A Nanobody Against the Protein Component of Ribonuclease P

On the protein component of ribonuclease P from Hahella, helices and strands form a patch of aromatic and aliphatic side chains bordered by charged residues, several of them arginines. A nanobody of 126 residues covers this surface. All structures here are computed rather than measured, so every effect on binding is a prediction.

Target sequence: MSTYEFPRSLRLLKPGDFRNVFEQAEYKAGHPALLLLARSNQCNCPRLGLVIAKRNVKLSTGRNRVKRIIRDRFRLQQHQLPPIDIVVIARRPLADIDNAELHQCMVKLLAKLSRQYESNPPDRSSSSTA

Starting nanobody: QVQLVESGGGLVQAGGSLRLSCAASGLTSDIYYMAWFRRAPGKEREFVAAILKLIGFTNYADSVKGRFTISRDHAKNTVSLQMNSLRPEDTAVYYCAALEGIEFPRIFRAENYDYWGQGTRVTVSA

Numbering is sequential along each chain and follows no antibody scheme. The nanobody's CDR2 loop lies over target Phe18, Arg19, Phe22 and Val51. CDR3 also reaches target Phe22, along with Glu23, Lys28, Leu35 and Leu37, while CDR1 meets target Asn56 and Arg92. Every substitution is in the nanobody, and each variant is made from and compared with the best design so far, called the parent.

The first variant combines I55L in CDR2 with F104P in CDR3. Ile55 rests against target Phe22 and Val51, and Phe104 against target Glu23. By prediction, this variant should bind less tightly than the parent, which is kept. No reliable pose emerges, so neither the shifted branch of leucine nor the rigid backbone of proline can be singled out.

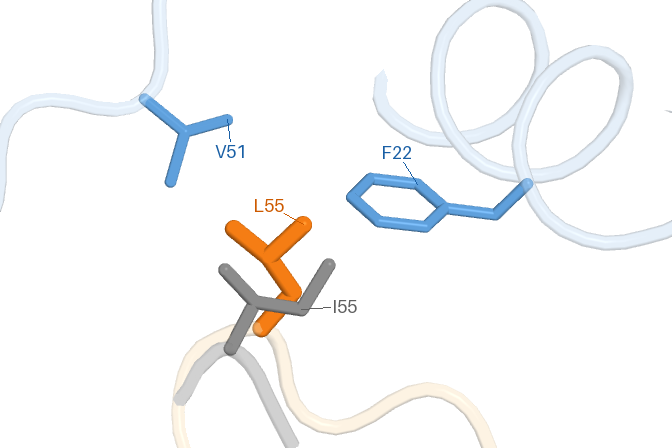
I55L beside target Phe22 and Val51, with the old side chain gray, the new one orange and target residues blue. Only one of the repeated predictions is pictured each time, with dashes for its possible hydrogen bonds; some don't hold up in repeat predictions, and the text doesn't count them.

L54A and F57H both alter CDR2, where Leu54 touches target Val51 and Phe57 covers target Phe18, Arg19 and Phe22. In short, the prediction is likely worse binding. The new contacts are uncertain, but both substitutions remove nonpolar surface, which may leave the hydrophobic patch poorly covered.

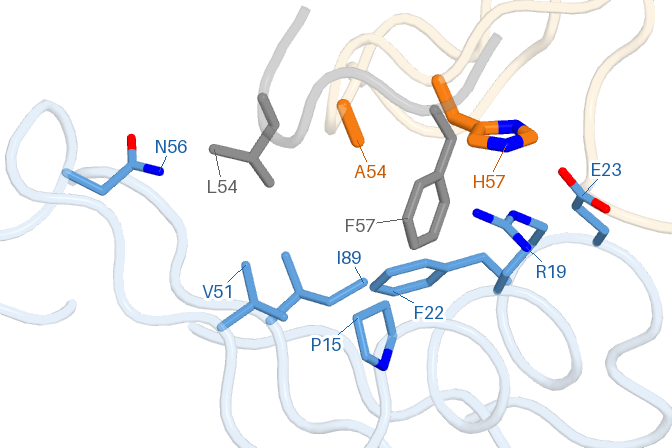
F57H and L54A among target Pro15, Arg19, Phe22, Val51 and Ile89.

S29D changes a CDR1 serine with no steady target contact, and T58P changes a CDR2 threonine whose backbone hydrogen-bonds to target Arg19. Against the parent, predicted binding is far better, and both substitutions are carried forward. Asp29 forms salt bridges with target Arg55 and Arg92, also lying against the latter and hydrogen-bonding to its backbone. Pro58 keeps the bond to Arg19. Nanobody Asp30 stops packing against target Arg92 and pairs with Arg91, while nanobody Leu54 reaches target Phe22 and Ile89. An added acid among arginines and a stiffer CDR2 could each contribute.

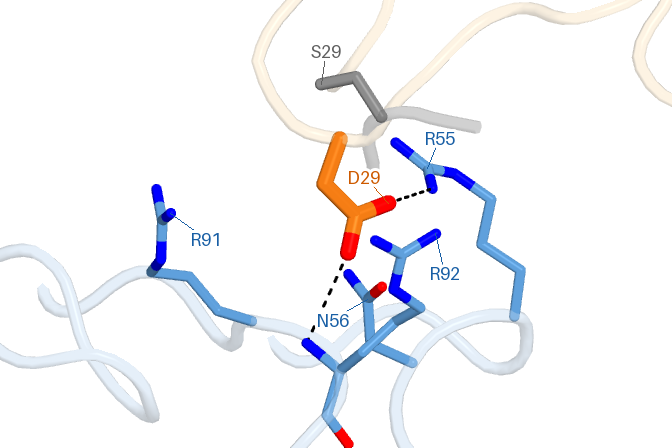
S29D with target Arg55, Asn56, Arg91 and Arg92.

I55M replaces an isoleucine that, in this parent, touches target Phe18, Phe22 and Val51. Taken alone, it may well tighten binding in the model, and the variant becomes the parent. Met55 touches the same three residues, and nanobody Leu54 regains contact with target Val51. The flexible, unbranched methionine probably fits more comfortably against the two aromatic rings.

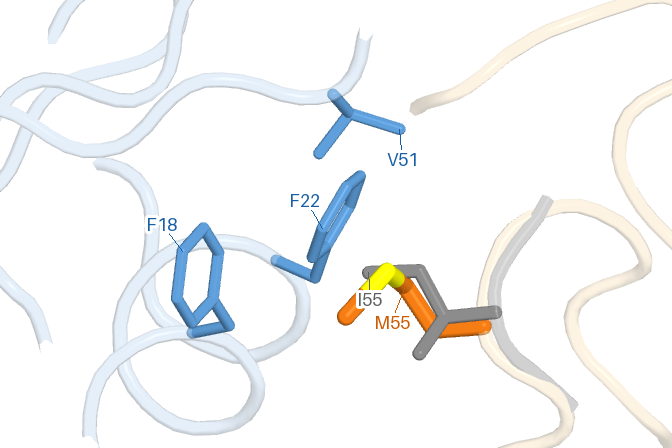
I55M with target Phe18, Phe22 and Val51.

P58Y replaces the proline bonded to target Arg19, and I102E replaces a CDR3 isoleucine nestled against target Phe22, Leu35 and Leu37. The predicted binding outlook is strongly negative. The nanobody cannot be placed with confidence. Burying a carboxylate among nonpolar side chains is a plausible cause, although losing the proline may also matter.

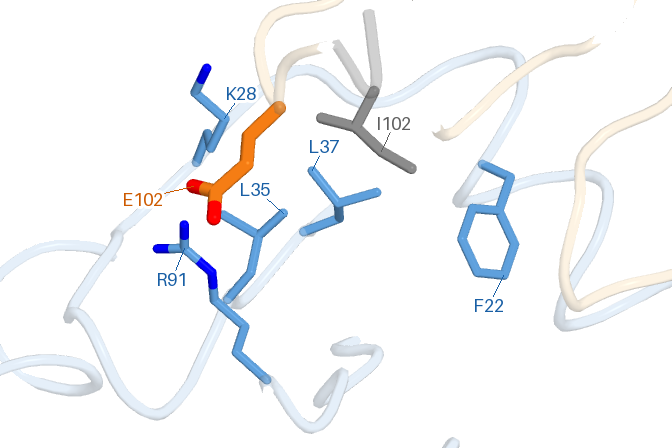
I102E laid onto the parent's pose, near target Phe22, Lys28, Leu35 and Leu37.

M55Y and P58N change the methionine against target Phe18, Phe22 and Val51 and the proline at target Arg19. This variant is expected to bind far less tightly than the parent. Its position on the target is unresolved. Tyrosine may be too bulky for the methionine's space, and asparagine may loosen the loop.

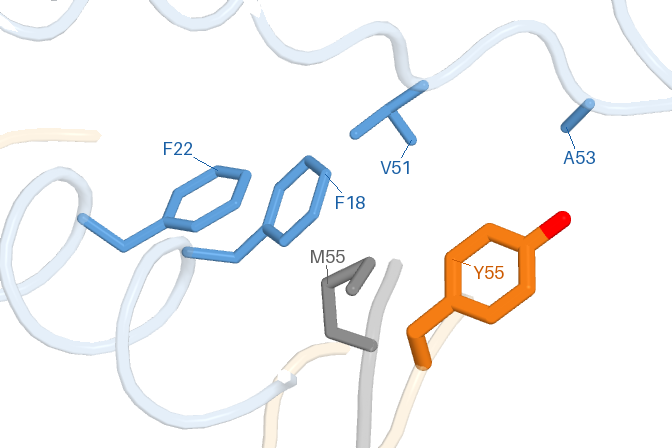
M55Y laid onto the parent's pose, with target Phe18, Phe22, Val51 and Ala53.

D30E lengthens the acid paired with target Arg91, while F57W enlarges the ring that now spans target Pro15, Phe18, Arg19 and Phe22. Put briefly, binding is predicted to be worse. Glu30 keeps the salt bridge, but Trp57 loses Pro15. Nanobody Leu54 and Met55 lose target Ile89 and Phe18 respectively, and nanobody Asn59 loses its hydrogen bond to target Glu23. Losses spread along CDR2 suggest that the larger ring displaces the loop, though the pair does not isolate it.

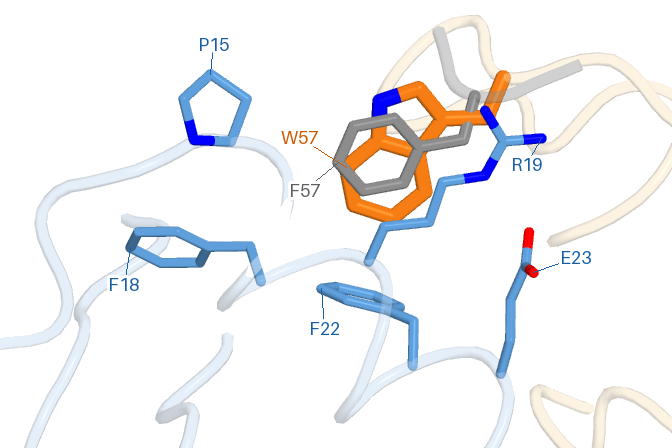
F57W with target Pro15, Phe18, Arg19, Phe22 and Glu23.

D30H and F104H put histidines in place of the aspartate at target Arg91 and the phenylalanine at target Glu23. Compared with the parent, computed binding is worse. Both histidines still touch those partners, but the salt bridge to Arg91 is gone. Nanobody Asp29 also loses both its salt bridges, and Asn59 its hydrogen bond. A new hydrogen bond from nanobody Tyr32 to target Arg91 apparently cannot make up for these losses.

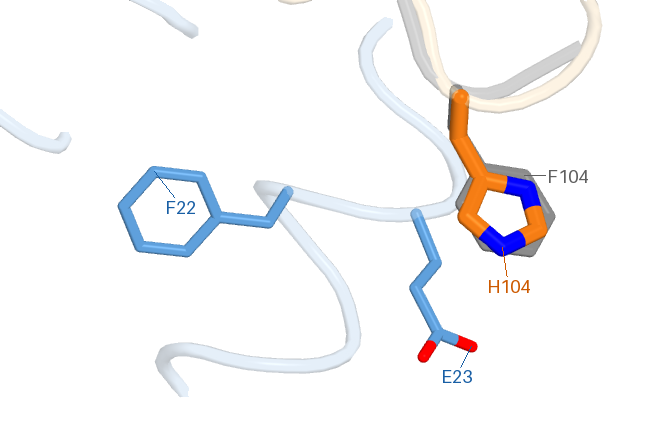
F104H beside target Phe22 and Glu23.

F104N changes only the CDR3 ring that lies against target Glu23. On its own, it may well weaken binding greatly, according to the model. No dependable pose shows what asparagine does, but the single substitution implies that Phe104 matters more than its one partner suggests. Its large nonpolar ring may shield the edge of the interface or support the shape of CDR3.

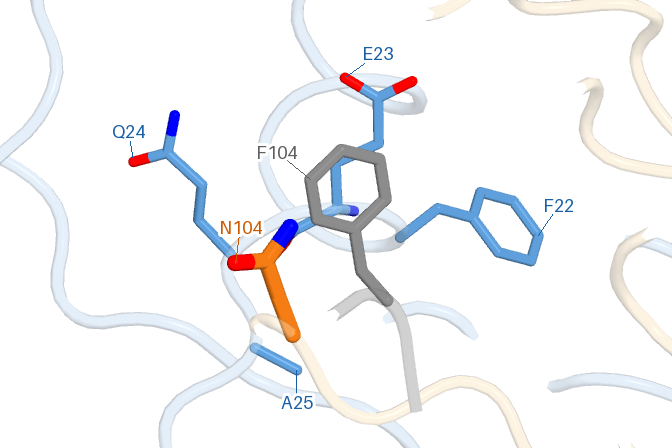
F104N with target Phe22, Glu23, Gln24 and Ala25.

Y33W enlarges a CDR1 tyrosine that only grazes target Phe22, and M55L replaces the methionine against target Phe18, Phe22 and Val51. The computed outlook for binding is much poorer. With no settled pose, one can only infer that a larger ring, a branched side chain or both fit badly around Phe22.

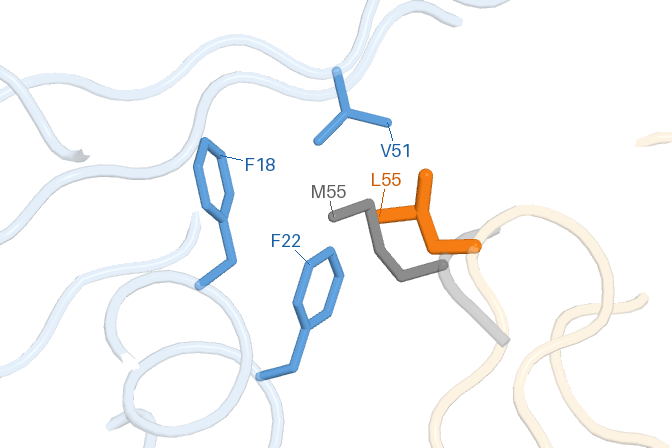
M55L laid onto the parent's pose, with target Phe18, Phe22 and Val51.

F57W and F104K replace two phenylalanines, the first covering target Pro15, Phe18, Arg19 and Phe22, the second touching target Glu23. In the model, this variant should bind far less tightly than the parent. Lysine could in principle pair with Glu23, but no trustworthy pose supports that. The result agrees with the earlier variants that changed either ring.

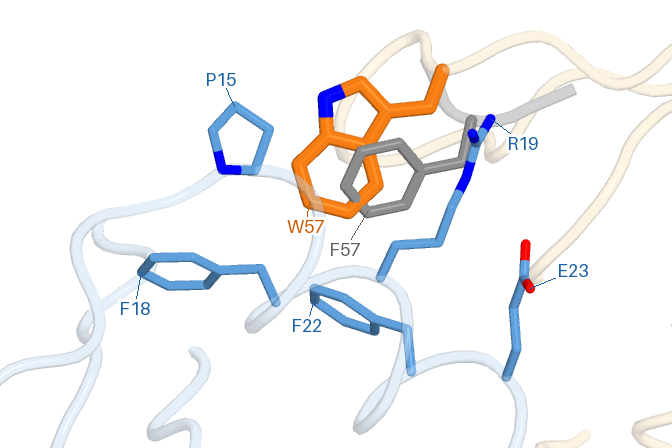
F57W near target Pro15, Phe18, Arg19, Phe22 and Glu23.

L52F enlarges a CDR2 leucine touching target Phe22, while M55A trims the methionine against target Phe18, Phe22 and Val51. The short answer is much worse predicted binding. The contacts cannot be assigned. Alanine probably leaves a gap, and a ring at position 52 may crowd Phe22 without filling it.

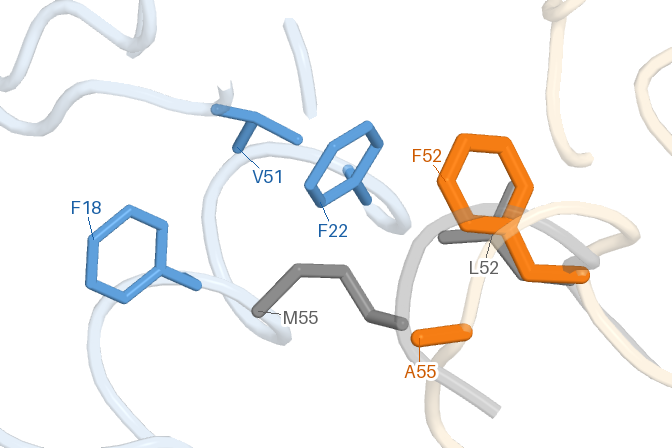
M55A and L52F laid onto the parent's pose, with target Phe18, Phe22 and Val51.

F57L removes the ring lying along the target helix from Pro15 to Phe22, and E103Q neutralizes the CDR3 glutamate that forms a salt bridge with target Lys28. Relative to the parent, modelled binding is far worse. No clear binding arrangement emerges. Leucine may cover too little of the helix, though this pair alone cannot separate that from the lost charge.

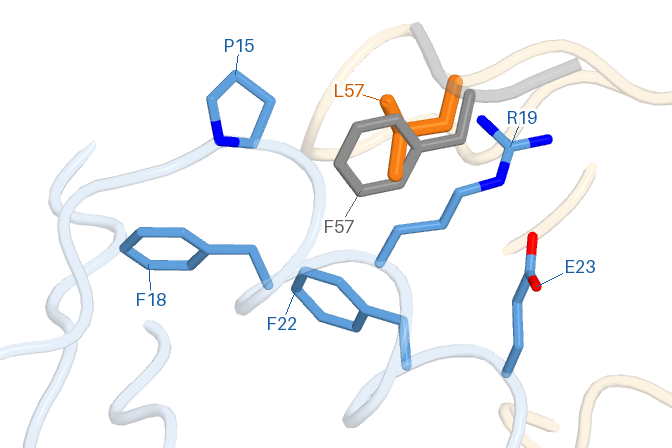
F57L with target Pro15, Phe18, Arg19, Phe22 and Glu23.

D29E lengthens the acid that bridges target Arg55 and Arg92, and N59F replaces the CDR2 asparagine hydrogen-bonded to target Glu23. Taken together, they may well loosen binding in the model. Glu29 still lies against Arg92 and bonds to its backbone but makes neither salt bridge. Phe59 leans on target Arg19 and Glu23 without the hydrogen bond. The added packing seems not to repay the lost polar contacts.

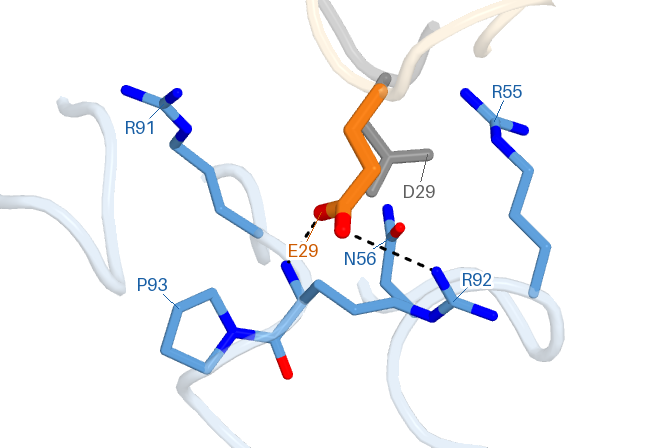
D29E with target Arg55, Asn56, Arg91, Arg92 and Pro93.

D29P and Y33L both alter CDR1, replacing the aspartate at target Arg55 and Arg92 and the tyrosine that brushes target Phe22. The predicted outlook is strongly negative. The pose is uncertain, but proline cannot form salt bridges, and either substitution could reshape the loop.

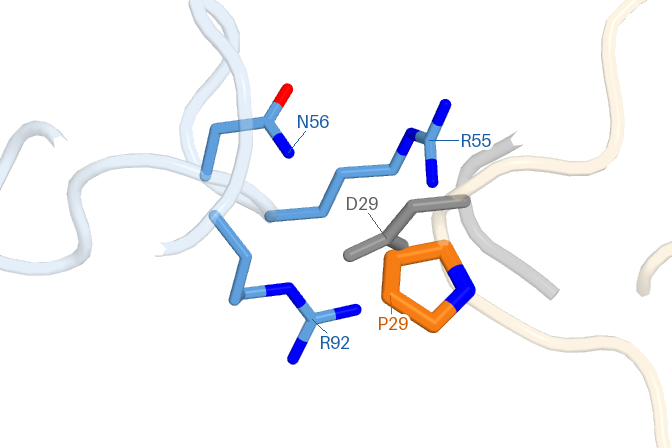
D29P laid onto the parent's pose, near target Arg55, Asn56 and Arg92.

D30S and E103A remove the acids paired with target Arg91 and Lys28 respectively. This variant is expected to bind much less tightly than the parent. Neither new residue holds a steady target contact. Nanobody Asp29 also loses its salt bridge to target Arg55, and nanobody Leu54 leaves target Phe22. Releasing contacts in two loops at once may unsettle the wider interface.

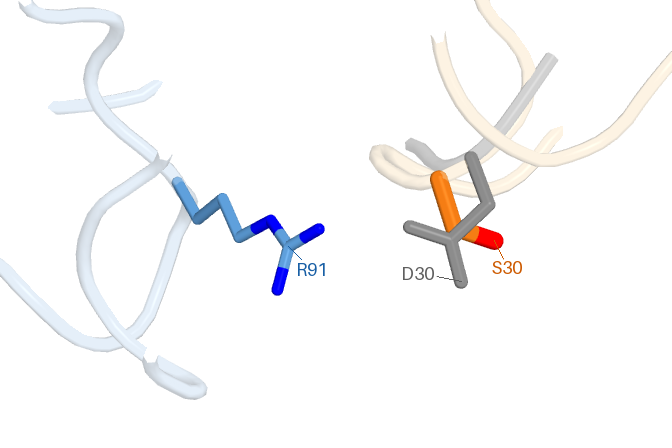
D30S beside target Arg91.

D29E is next made alone, extending the aspartate that pairs with target Arg55 and Arg92. In brief, the prediction is likely no change, and the parent keeps Asp29. Glu29 shifts its salt bridging to target Arg91, lies against Arg91 and Arg92, and hydrogen-bonds to target Asn56 and the Arg92 backbone. Nanobody Tyr32 gains a hydrogen bond to Arg91, while nanobody Leu54 loses target Val51. The arginine cluster seems to accept either acid, which points to N59F as the likelier liability in the earlier pair.

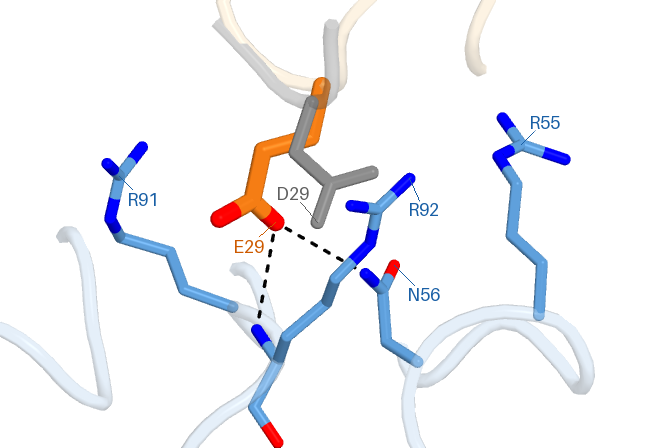
D29E among target Arg55, Asn56, Arg91 and Arg92.

K53L replaces a CDR2 lysine with no steady target contact, and E103Q replaces the glutamate paired with target Lys28. Against the parent, predicted binding is better, and both substitutions are kept. Leu53 also has no lasting contact, Gln103 only skims Lys28, and nanobody Asp29 loses its salt bridge to target Arg55, so the contacts do not explain the gain. Removing a positive charge near an arginine-rich surface may help. The result also suggests that F57L was the main burden when it accompanied E103Q.

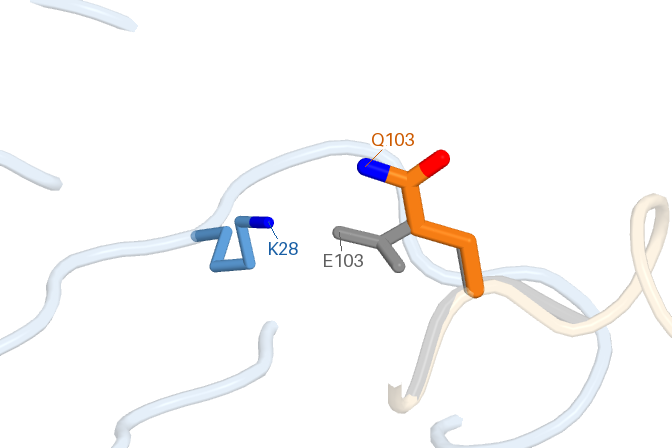
E103Q beside target Lys28.

This variant is the best of the series. It carries S29D, K53L, I55M, T58P and E103Q, has a confidently modelled interface, and is predicted to bind far better than the starting nanobody.

Final nanobody: QVQLVESGGGLVQAGGSLRLSCAASGLTDDIYYMAWFRRAPGKEREFVAAILLLMGFPNYADSVKGRFTISRDHAKNTVSLQMNSLRPEDTAVYYCAALEGIQFPRIFRAENYDYWGQGTRVTVSA

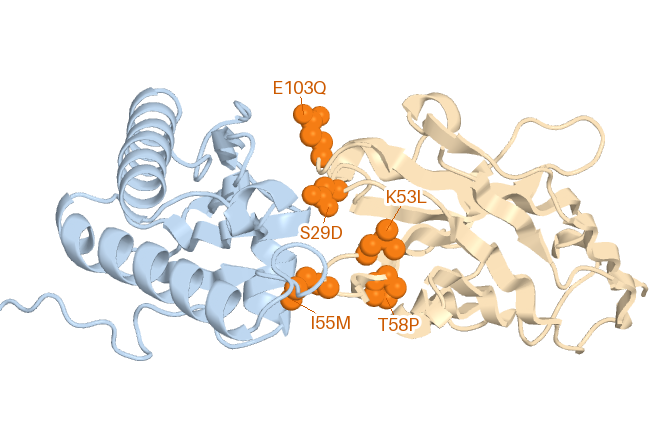
The whole final complex, with the target pale blue, the nanobody pale orange and the side chains that differ from the start as orange spheres.

The predictions favor a closely fitted hydrophobic core around target Phe22, built from nanobody Leu52, Leu54, Met55, Phe57 and Ile102, with Phe104 alongside at target Glu23. Single substitutions support methionine over isoleucine at position 55 and phenylalanine over asparagine at 104. Evidence for the other core positions comes from pairs, which argue against enlarging, shrinking or charging these side chains.

Around that core, the predictions favor acids at nanobody positions 29 and 30 facing target Arg91 and Arg92, with aspartate or glutamate serving at 29. They also favor keeping nanobody Pro58, whose backbone bonds to target Arg19, and a hydrogen-bond donor such as asparagine at 59 for target Glu23. The salt bridge to target Lys28 appears dispensable, at least when nanobody Gln103 accompanies Leu53. The changes to avoid are those that strip the CDR1 acids, replace the phenylalanines at 57 and 104, or disturb the nonpolar fit around target Phe22.